# A nanobody against a bacterial TIR domain

The surface we are looking at belongs to a bacterial TIR domain-containing protein. The nanobody covered a largely hydrophobic helical face, along with neighbouring loops and a few charged side chains.

Target sequence: MARAQVFISYSGHDAFEANLLQYAIETMLAAEGVTAWAYQRDQARSEKDIAAALKQNVRESIATIFLVSPATLEGGAAQWMELAYADAFEVKTFILLHHLEYRELRAREHGVPPLLIASQCNAALEWKNIVGDIRSLVRGVHHP

Starting nanobody: EVQLVESGGGLVQAGGSLRLSCVASGITISDDLMAWYRQPPGNERDWVATIVDDKTRYADSVKGRFTVSRDNAKNTLYLQMNSLEPEDTATYYCWDWNYAIWGQGTLVTVSS

This is the structural model for those sequences.
Amino acid sequence: MARAQVFISYSGHDAFEANLLQYAIETMLAAEGVTAWAYQRDQARSEKDIAAALKQNVRESIATIFLVSPATLEGGAAQWMELAYADAFEVKTFILLHHLEYRELRAREHGVPPLLIASQCNAALEWKNIVGDIRSLVRGVHHP
Amino acid sequence: EVQLVESGGGLVQAGGSLRLSCVASGITISDDLMAWYRQPPGNERDWVATIVDDKTRYADSVKGRFTVSRDNAKNTLYLQMNSLEPEDTATYYCWDWNYAIWGQGTLVTVSS
């Protein structure tokens, strides 16, 4: 059985936002059996190799949602690592901007990964478009 | 001005009921992804419930006792709290994803 997990990458300063998104994804995609993985809720406190666990969770996911905010731009080293894992493993990545306009992201393009700048970004109001795309991914994998 | 205002909190005996309201102004909340969170004294905010469109989800600790609803005509989100327990004592906040705003909270105190 293919695992229908969505990985949520976020800055620690955005934990409330990520938590809400996590529950929203699981609510809207319950019929498709989708779970959302987010560090604060799901990372075992007993885990001794956090980096390996994060890498594995990205690898096992059908998609990653990369939540980008001003906090990401100021100190998102962990998020950049997770973006790199998703790219290397060819895991579908969705960019969701929160408290941040695309033009602000473009203004910082030398300070952020080119992959992020080149990606189609979704505004916060458009988060349901990501849900629809994930639904299609899950159905396409399981019901071609 | 865009704001959310929670109300309906107060002191209630264990086993009692309260209905909280979250009135939005300056925005329209119909179909928005919204949630109720609560912050017990001296603790972090905990997720209570989520509503998106006509779908709801609840924390295990409140499932079967709390109900979220939305009245689009009044631009108001509700939290009906039944069978209240002392552990439900907290400041309750509503949150709207689309505008990334909190209300200022309403205190619920449940006495044993």

Every structure here was generated by a model, and every effect on binding was predicted from those structures, not measured. Residues are numbered sequentially along each chain, without an antibody numbering scheme. Each mutant was built on, and compared with, the best design so far, which I'll call the incumbent.

## The three CDRs on the helical face

Honestly, the D31H mutant looked like a wash in the prediction. In CDR1, aspartate and histidine alike only grazed the target's K128, so the negative charge probably contributed little.

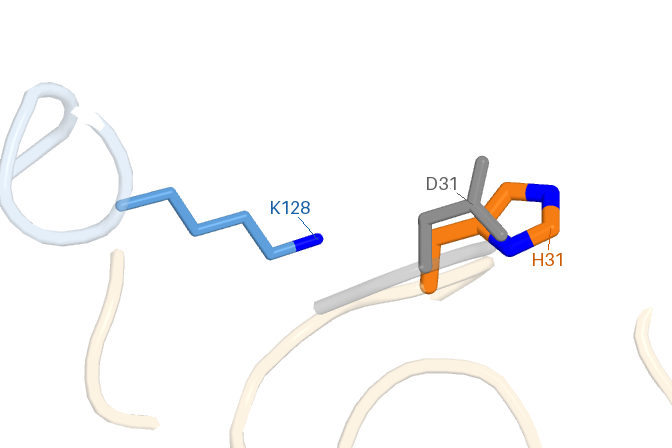
D31H beside target K128, with the old side chain gray, the new one orange and the target blue. In every panel, a dashed line is a polar contact in that particular model; the description keeps to bonds found in a majority of the models.

Grafting W97V onto the incumbent greatly loosened its predicted grip. This CDR3 tryptophan had lain against target E17, L20, L21, L96, H98 and W127, and hydrogen-bonded to the backbone of A124. With valine, the nanobody could not be placed reliably, presumably because so small a side chain could not span that patch.

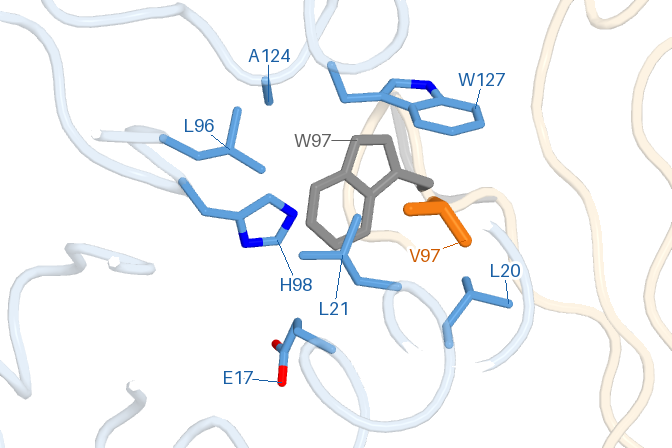
W97V, laid onto the earlier design's pose, among target E17, L20, L21, L96, H98, A124 and W127.

For R57Q, the predicted change in binding was essentially none. The CDR2 arginine had touched target Y23 and formed a salt bridge with E26, but sat near the target's positive R41. Glutamine hydrogen-bonded to target T27 instead, so the gains and losses may have cancelled.

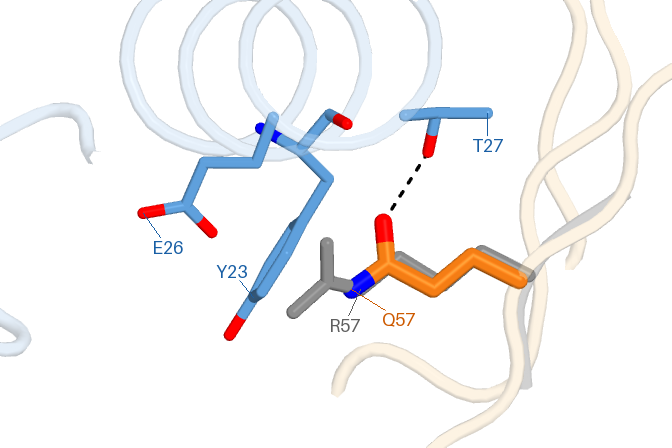
R57Q with target Y23, E26 and T27.

With L33G on the binder, predicted binding went far down. The CDR1 leucine had nestled against target L20, A24 and W127, and the mutant had no dependable docking position. Glycine offers no side chain to such a hydrophobic patch, and may also have loosened the loop.

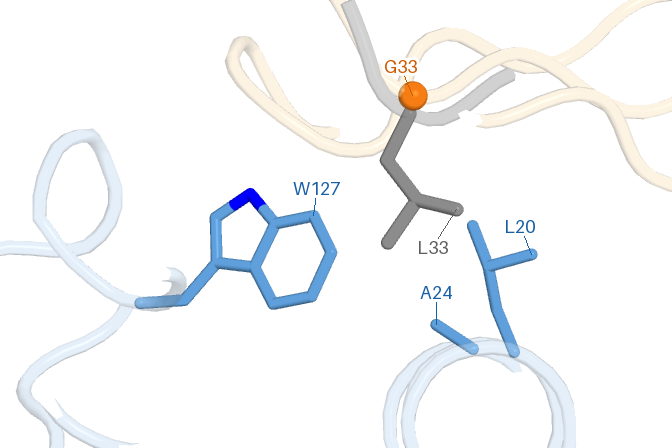
L33G, laid onto the earlier design's pose, with target L20, A24 and W127.

## CDR3 at the target's loops, CDR2 at its charged residues

The predicted effect of N98Y was strongly favorable, and this mutant became the incumbent. Asparagine had touched target L125; tyrosine covered both A124 and L125, while its backbone hydrogen-bonded to target H99. Next door, the binder's W97 moved its hydrogen bond from the backbone of target A124 to that of E17. The broad ring plausibly seated CDR3 better against the loops.

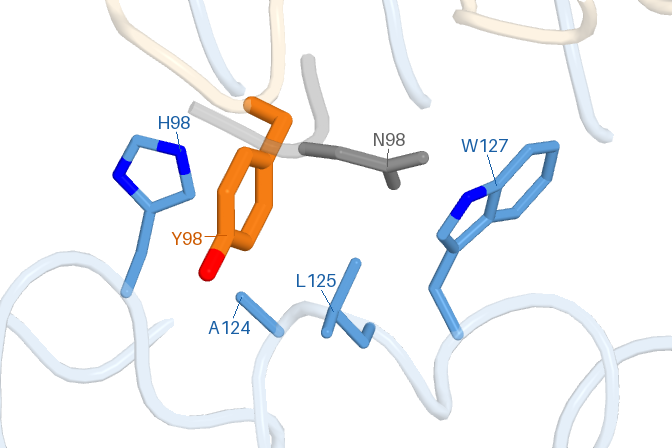
N98Y with target H98, A124, L125 and W127.

Frankly, the mutant combining A35F and Y98L looked like a large step backward in the prediction. Phenylalanine touched target L20, as alanine had, but the binder's L33 lost that contact. Leucine at 98 kept target L125 and gave up A124 and the bond to H99. Crowding at 35, the missing ring at 98, or both could have been responsible.

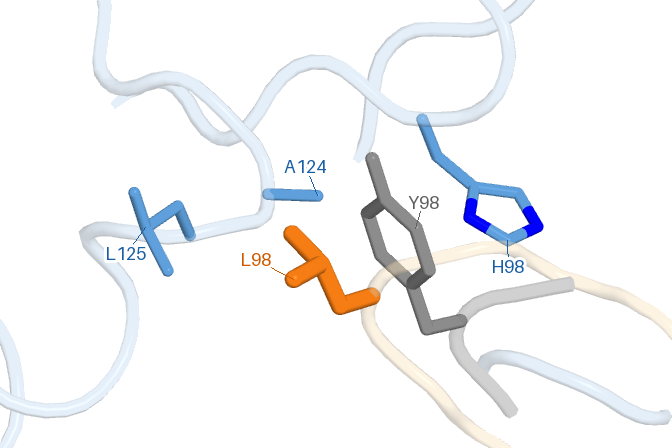
Y98L with target H98, A124 and L125.

Putting D53S and Y99K into the incumbent loosened its modelled grip. Serine replaced the salt bridge to target K128 with a hydrogen bond, and lysine lost tyrosine's faint contact with target H99. Weaker charge pairing was a plausible cause, though neither substitution was tested alone.

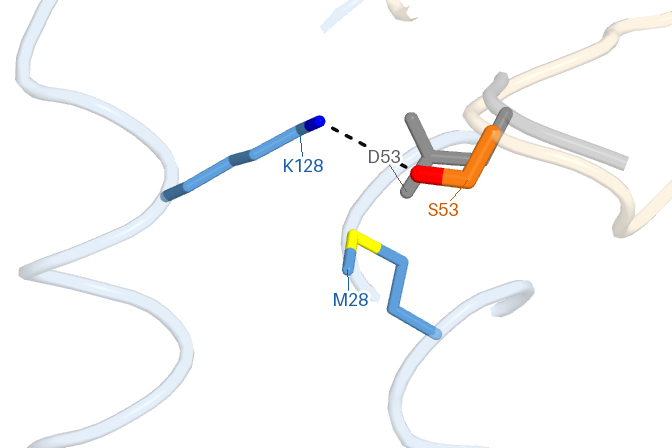
D53S with target M28 and K128.

For D53H with R57K, the computed change in binding was a large decrease. The original residues had formed salt bridges with target K128 and E26, respectively, and the mutant yielded no trustworthy placement. Lysine preserved a charge whereas histidine removed one, which made position 53 a suspect without proving the case.

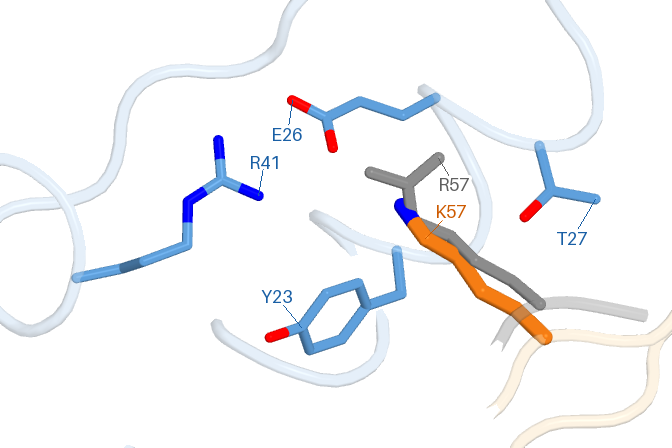
R57K with target Y23, E26, T27 and R41.

With W97F on the binder, predicted binding fell far below the incumbent's. Phenylalanine kept target E17, L20 and W127, but lost L96, H98 and A124. Its ring is smaller and lacks tryptophan's NH, and the hydrogen bond to the target's E17 backbone disappeared too.

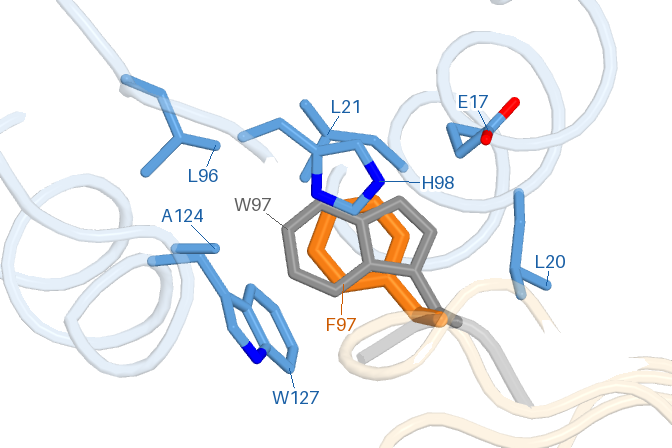
W97F among target E17, L20, L21, L96, H98, A124 and W127.

The predicted effect of W97F together with Y98N was strongly unfavorable. Phenylalanine again lacked the tryptophan's hydrogen bonds. Asparagine bonded to target W127 but surrendered tyrosine's contacts with A124, L125 and H99, so restoring the original neighbour did not rescue the smaller ring.

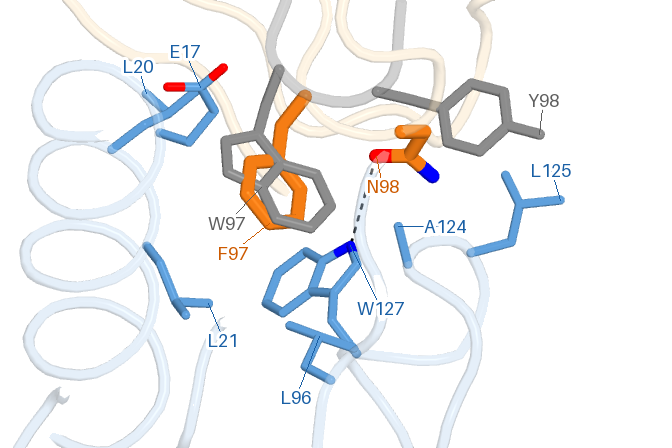
W97F and Y98N with target E17, L20, L21, L96, A124, L125 and W127.

Honestly, the mutant carrying T56H and R57Y looked like a big step backward in predicted binding. Threonine had only brushed target T27, while arginine had lain against Y23 and paired with E26. No reliable complex emerged, so I can only suggest that adjacent rings fitted this part of CDR2 poorly.

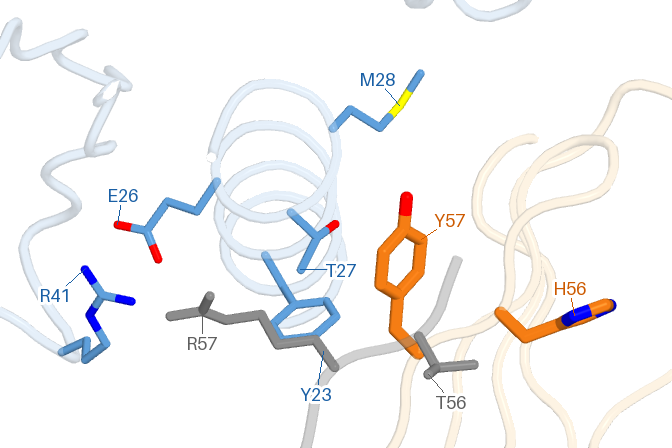
T56H and R57Y with target Y23, E26, T27, M28 and R41.

## The rim and the hydrophobic centre

Grafting D32Y and Y99N onto the incumbent improved its predicted grip, and both substitutions were carried forward. Aspartate at 32 had made no consistent contact, and tyrosine just reached target L125. At 99, asparagine grazed target H99 much as tyrosine had. These faint contacts did not explain the gain, and neither substitution could claim it alone.

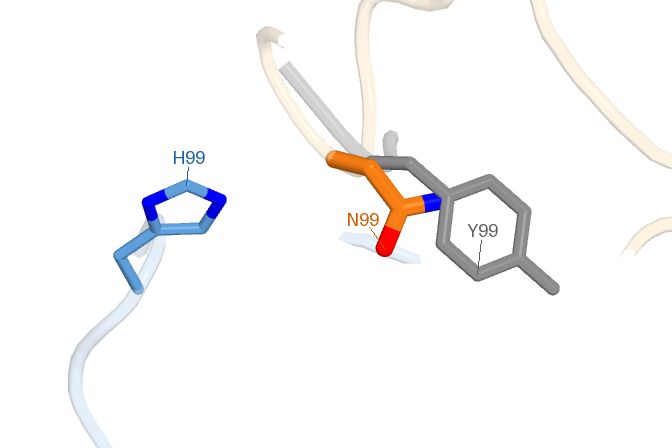
Y99N beside target H99.

For R57K with W97F, the predicted change in binding was about nil, so the incumbent stayed. Lysine lay against target Y23, E26 and T27 without arginine's salt bridge. Phenylalanine touched target E17, L21, A124 and W127 without tryptophan's hydrogen bonds. W97F had been costly before; perhaps the lysine or the new residues at 32 and 99 made it tolerable, but the contacts did not show how.

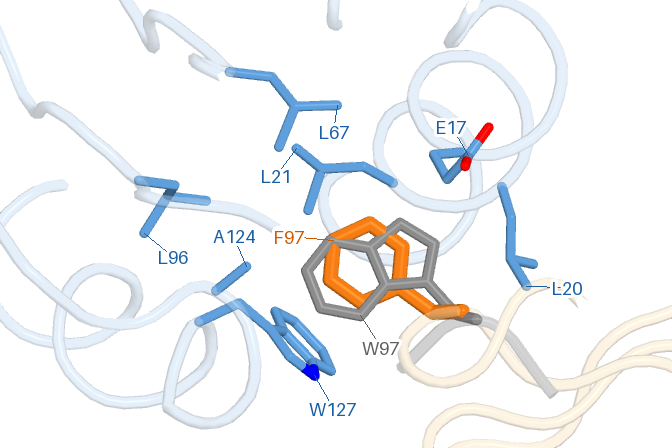
W97F with target E17, L20, L21, L67, L96, A124 and W127.

With L33P on the binder, computed binding dropped sharply. Proline retained target A24 and W127 but lost L20, and the binder's W97 came away from target H98. Proline's short, constrained ring may have disturbed packing beyond its own position.

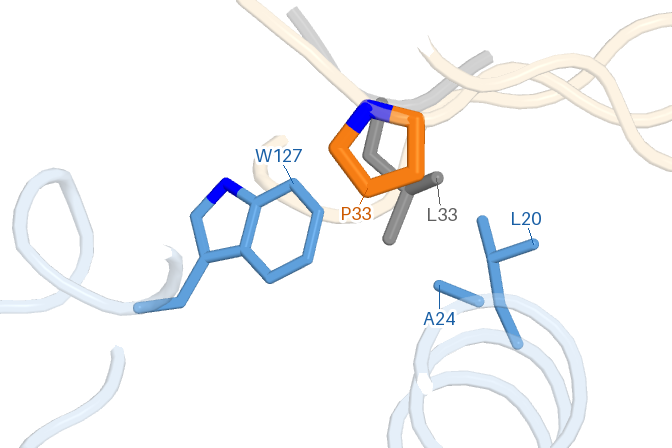
L33P with target L20, A24 and W127.

The effect of A100I on predicted binding was strongly unfavorable. The CDR3 alanine had only skimmed target E17, H98 and H99, whereas isoleucine pressed against them. Added contact was no benefit here, possibly because a bulky, greasy side chain suited these polar neighbours badly.

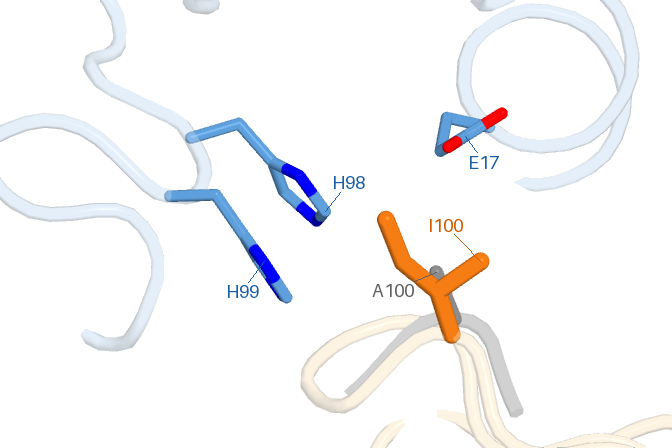
A100I with target E17, H98 and H99.

Frankly, the L33I mutant looked like a major step backward in the prediction. Isoleucine touched the same target residues as leucine, L20, A24 and W127, although the binder's Y37 lost its hydrogen bond to target N19. The contacts hardly accounted for so large a drop; branching closer to the backbone may have spoiled the fit.

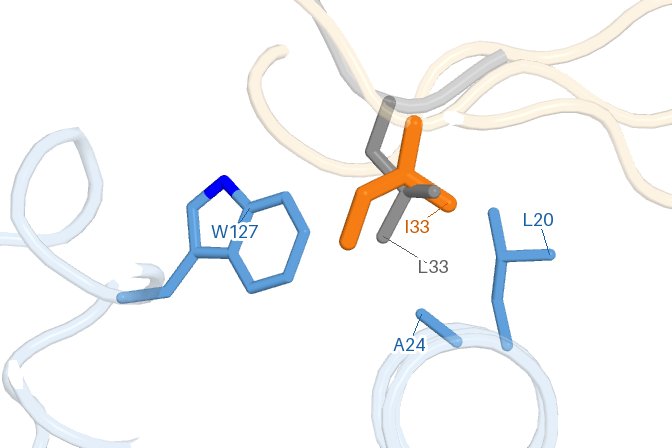
L33I with target L20, A24 and W127.

Adding W97M and A100Q to the incumbent greatly loosened its predicted grip. Tryptophan had stretched from target E17 and L20 across to A124 and W127, with alanine lightly touching E17, H98 and H99. The mutant could not be positioned with confidence. A flexible chain in place of the ring, extra bulk at 100, or both might have caused that.

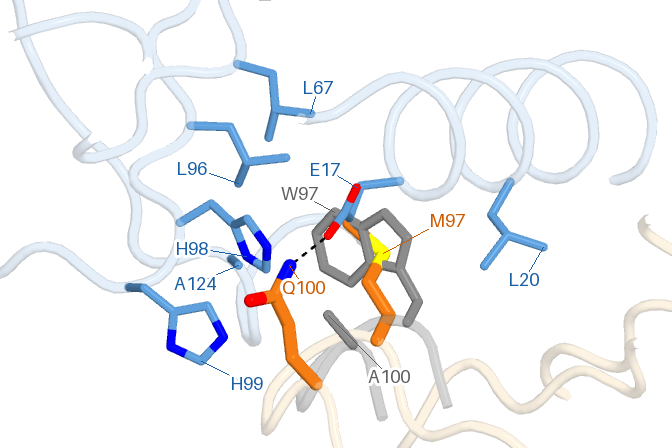
W97M and A100Q with target E17, L20, L67, L96, H98, H99 and A124.

## The whole interface

The best design overall carried D32Y, N98Y and Y99N. It was predicted to bind far better than the starting nanobody, and its interface was modelled with confidence.

Final sequence: EVQLVESGGGLVQAGGSLRLSCVASGITISDYLMAWYRQPPGNERDWVATIVDDKTRYADSVKGRFTVSRDNAKNTLYLQMNSLEPEDTATYYCWDWYNAIWGQGTLVTVSS

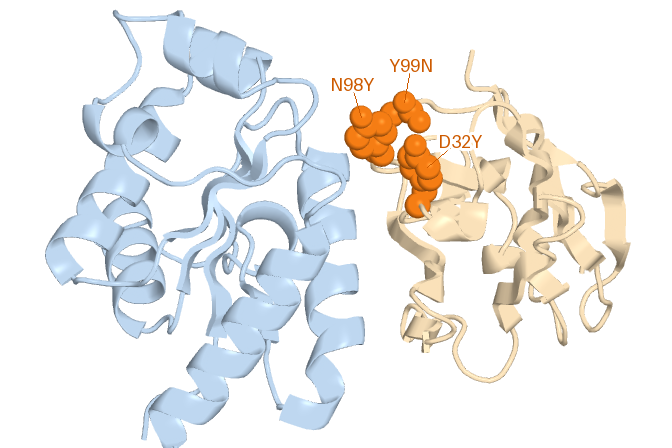
The final complex, with the target pale blue, the binder pale orange and the D32Y, N98Y and Y99N side chains as orange spheres.

So what did this target want from a binder? At the centre, the predictions favored leucine at 33 and tryptophan at 97, both against target L20 and W127. Beside them they favored tyrosine at 98, over target A124 and L125, the only substitution that brought a gain on its own. At the rim, they preferred Y32 and N99 as a pair.

In CDR2, they favored keeping aspartate at 53 opposite target K128, though it was never changed alone. The salt bridge from position 57 appeared dispensable, since glutamine did about as well. The binder's Y37, R45, W95 and W102 surrounded target F16, W47 met target Y23, and V52 met target M28 and W127, but none of those positions was varied.

The predictions argued against glycine, proline or even isoleucine at 33, against bulk at 100, and against shrinking 97, where phenylalanine was tolerated in just one combination. Less directly, they discouraged rings at 35, 56 and 57, which were tried only in double mutants.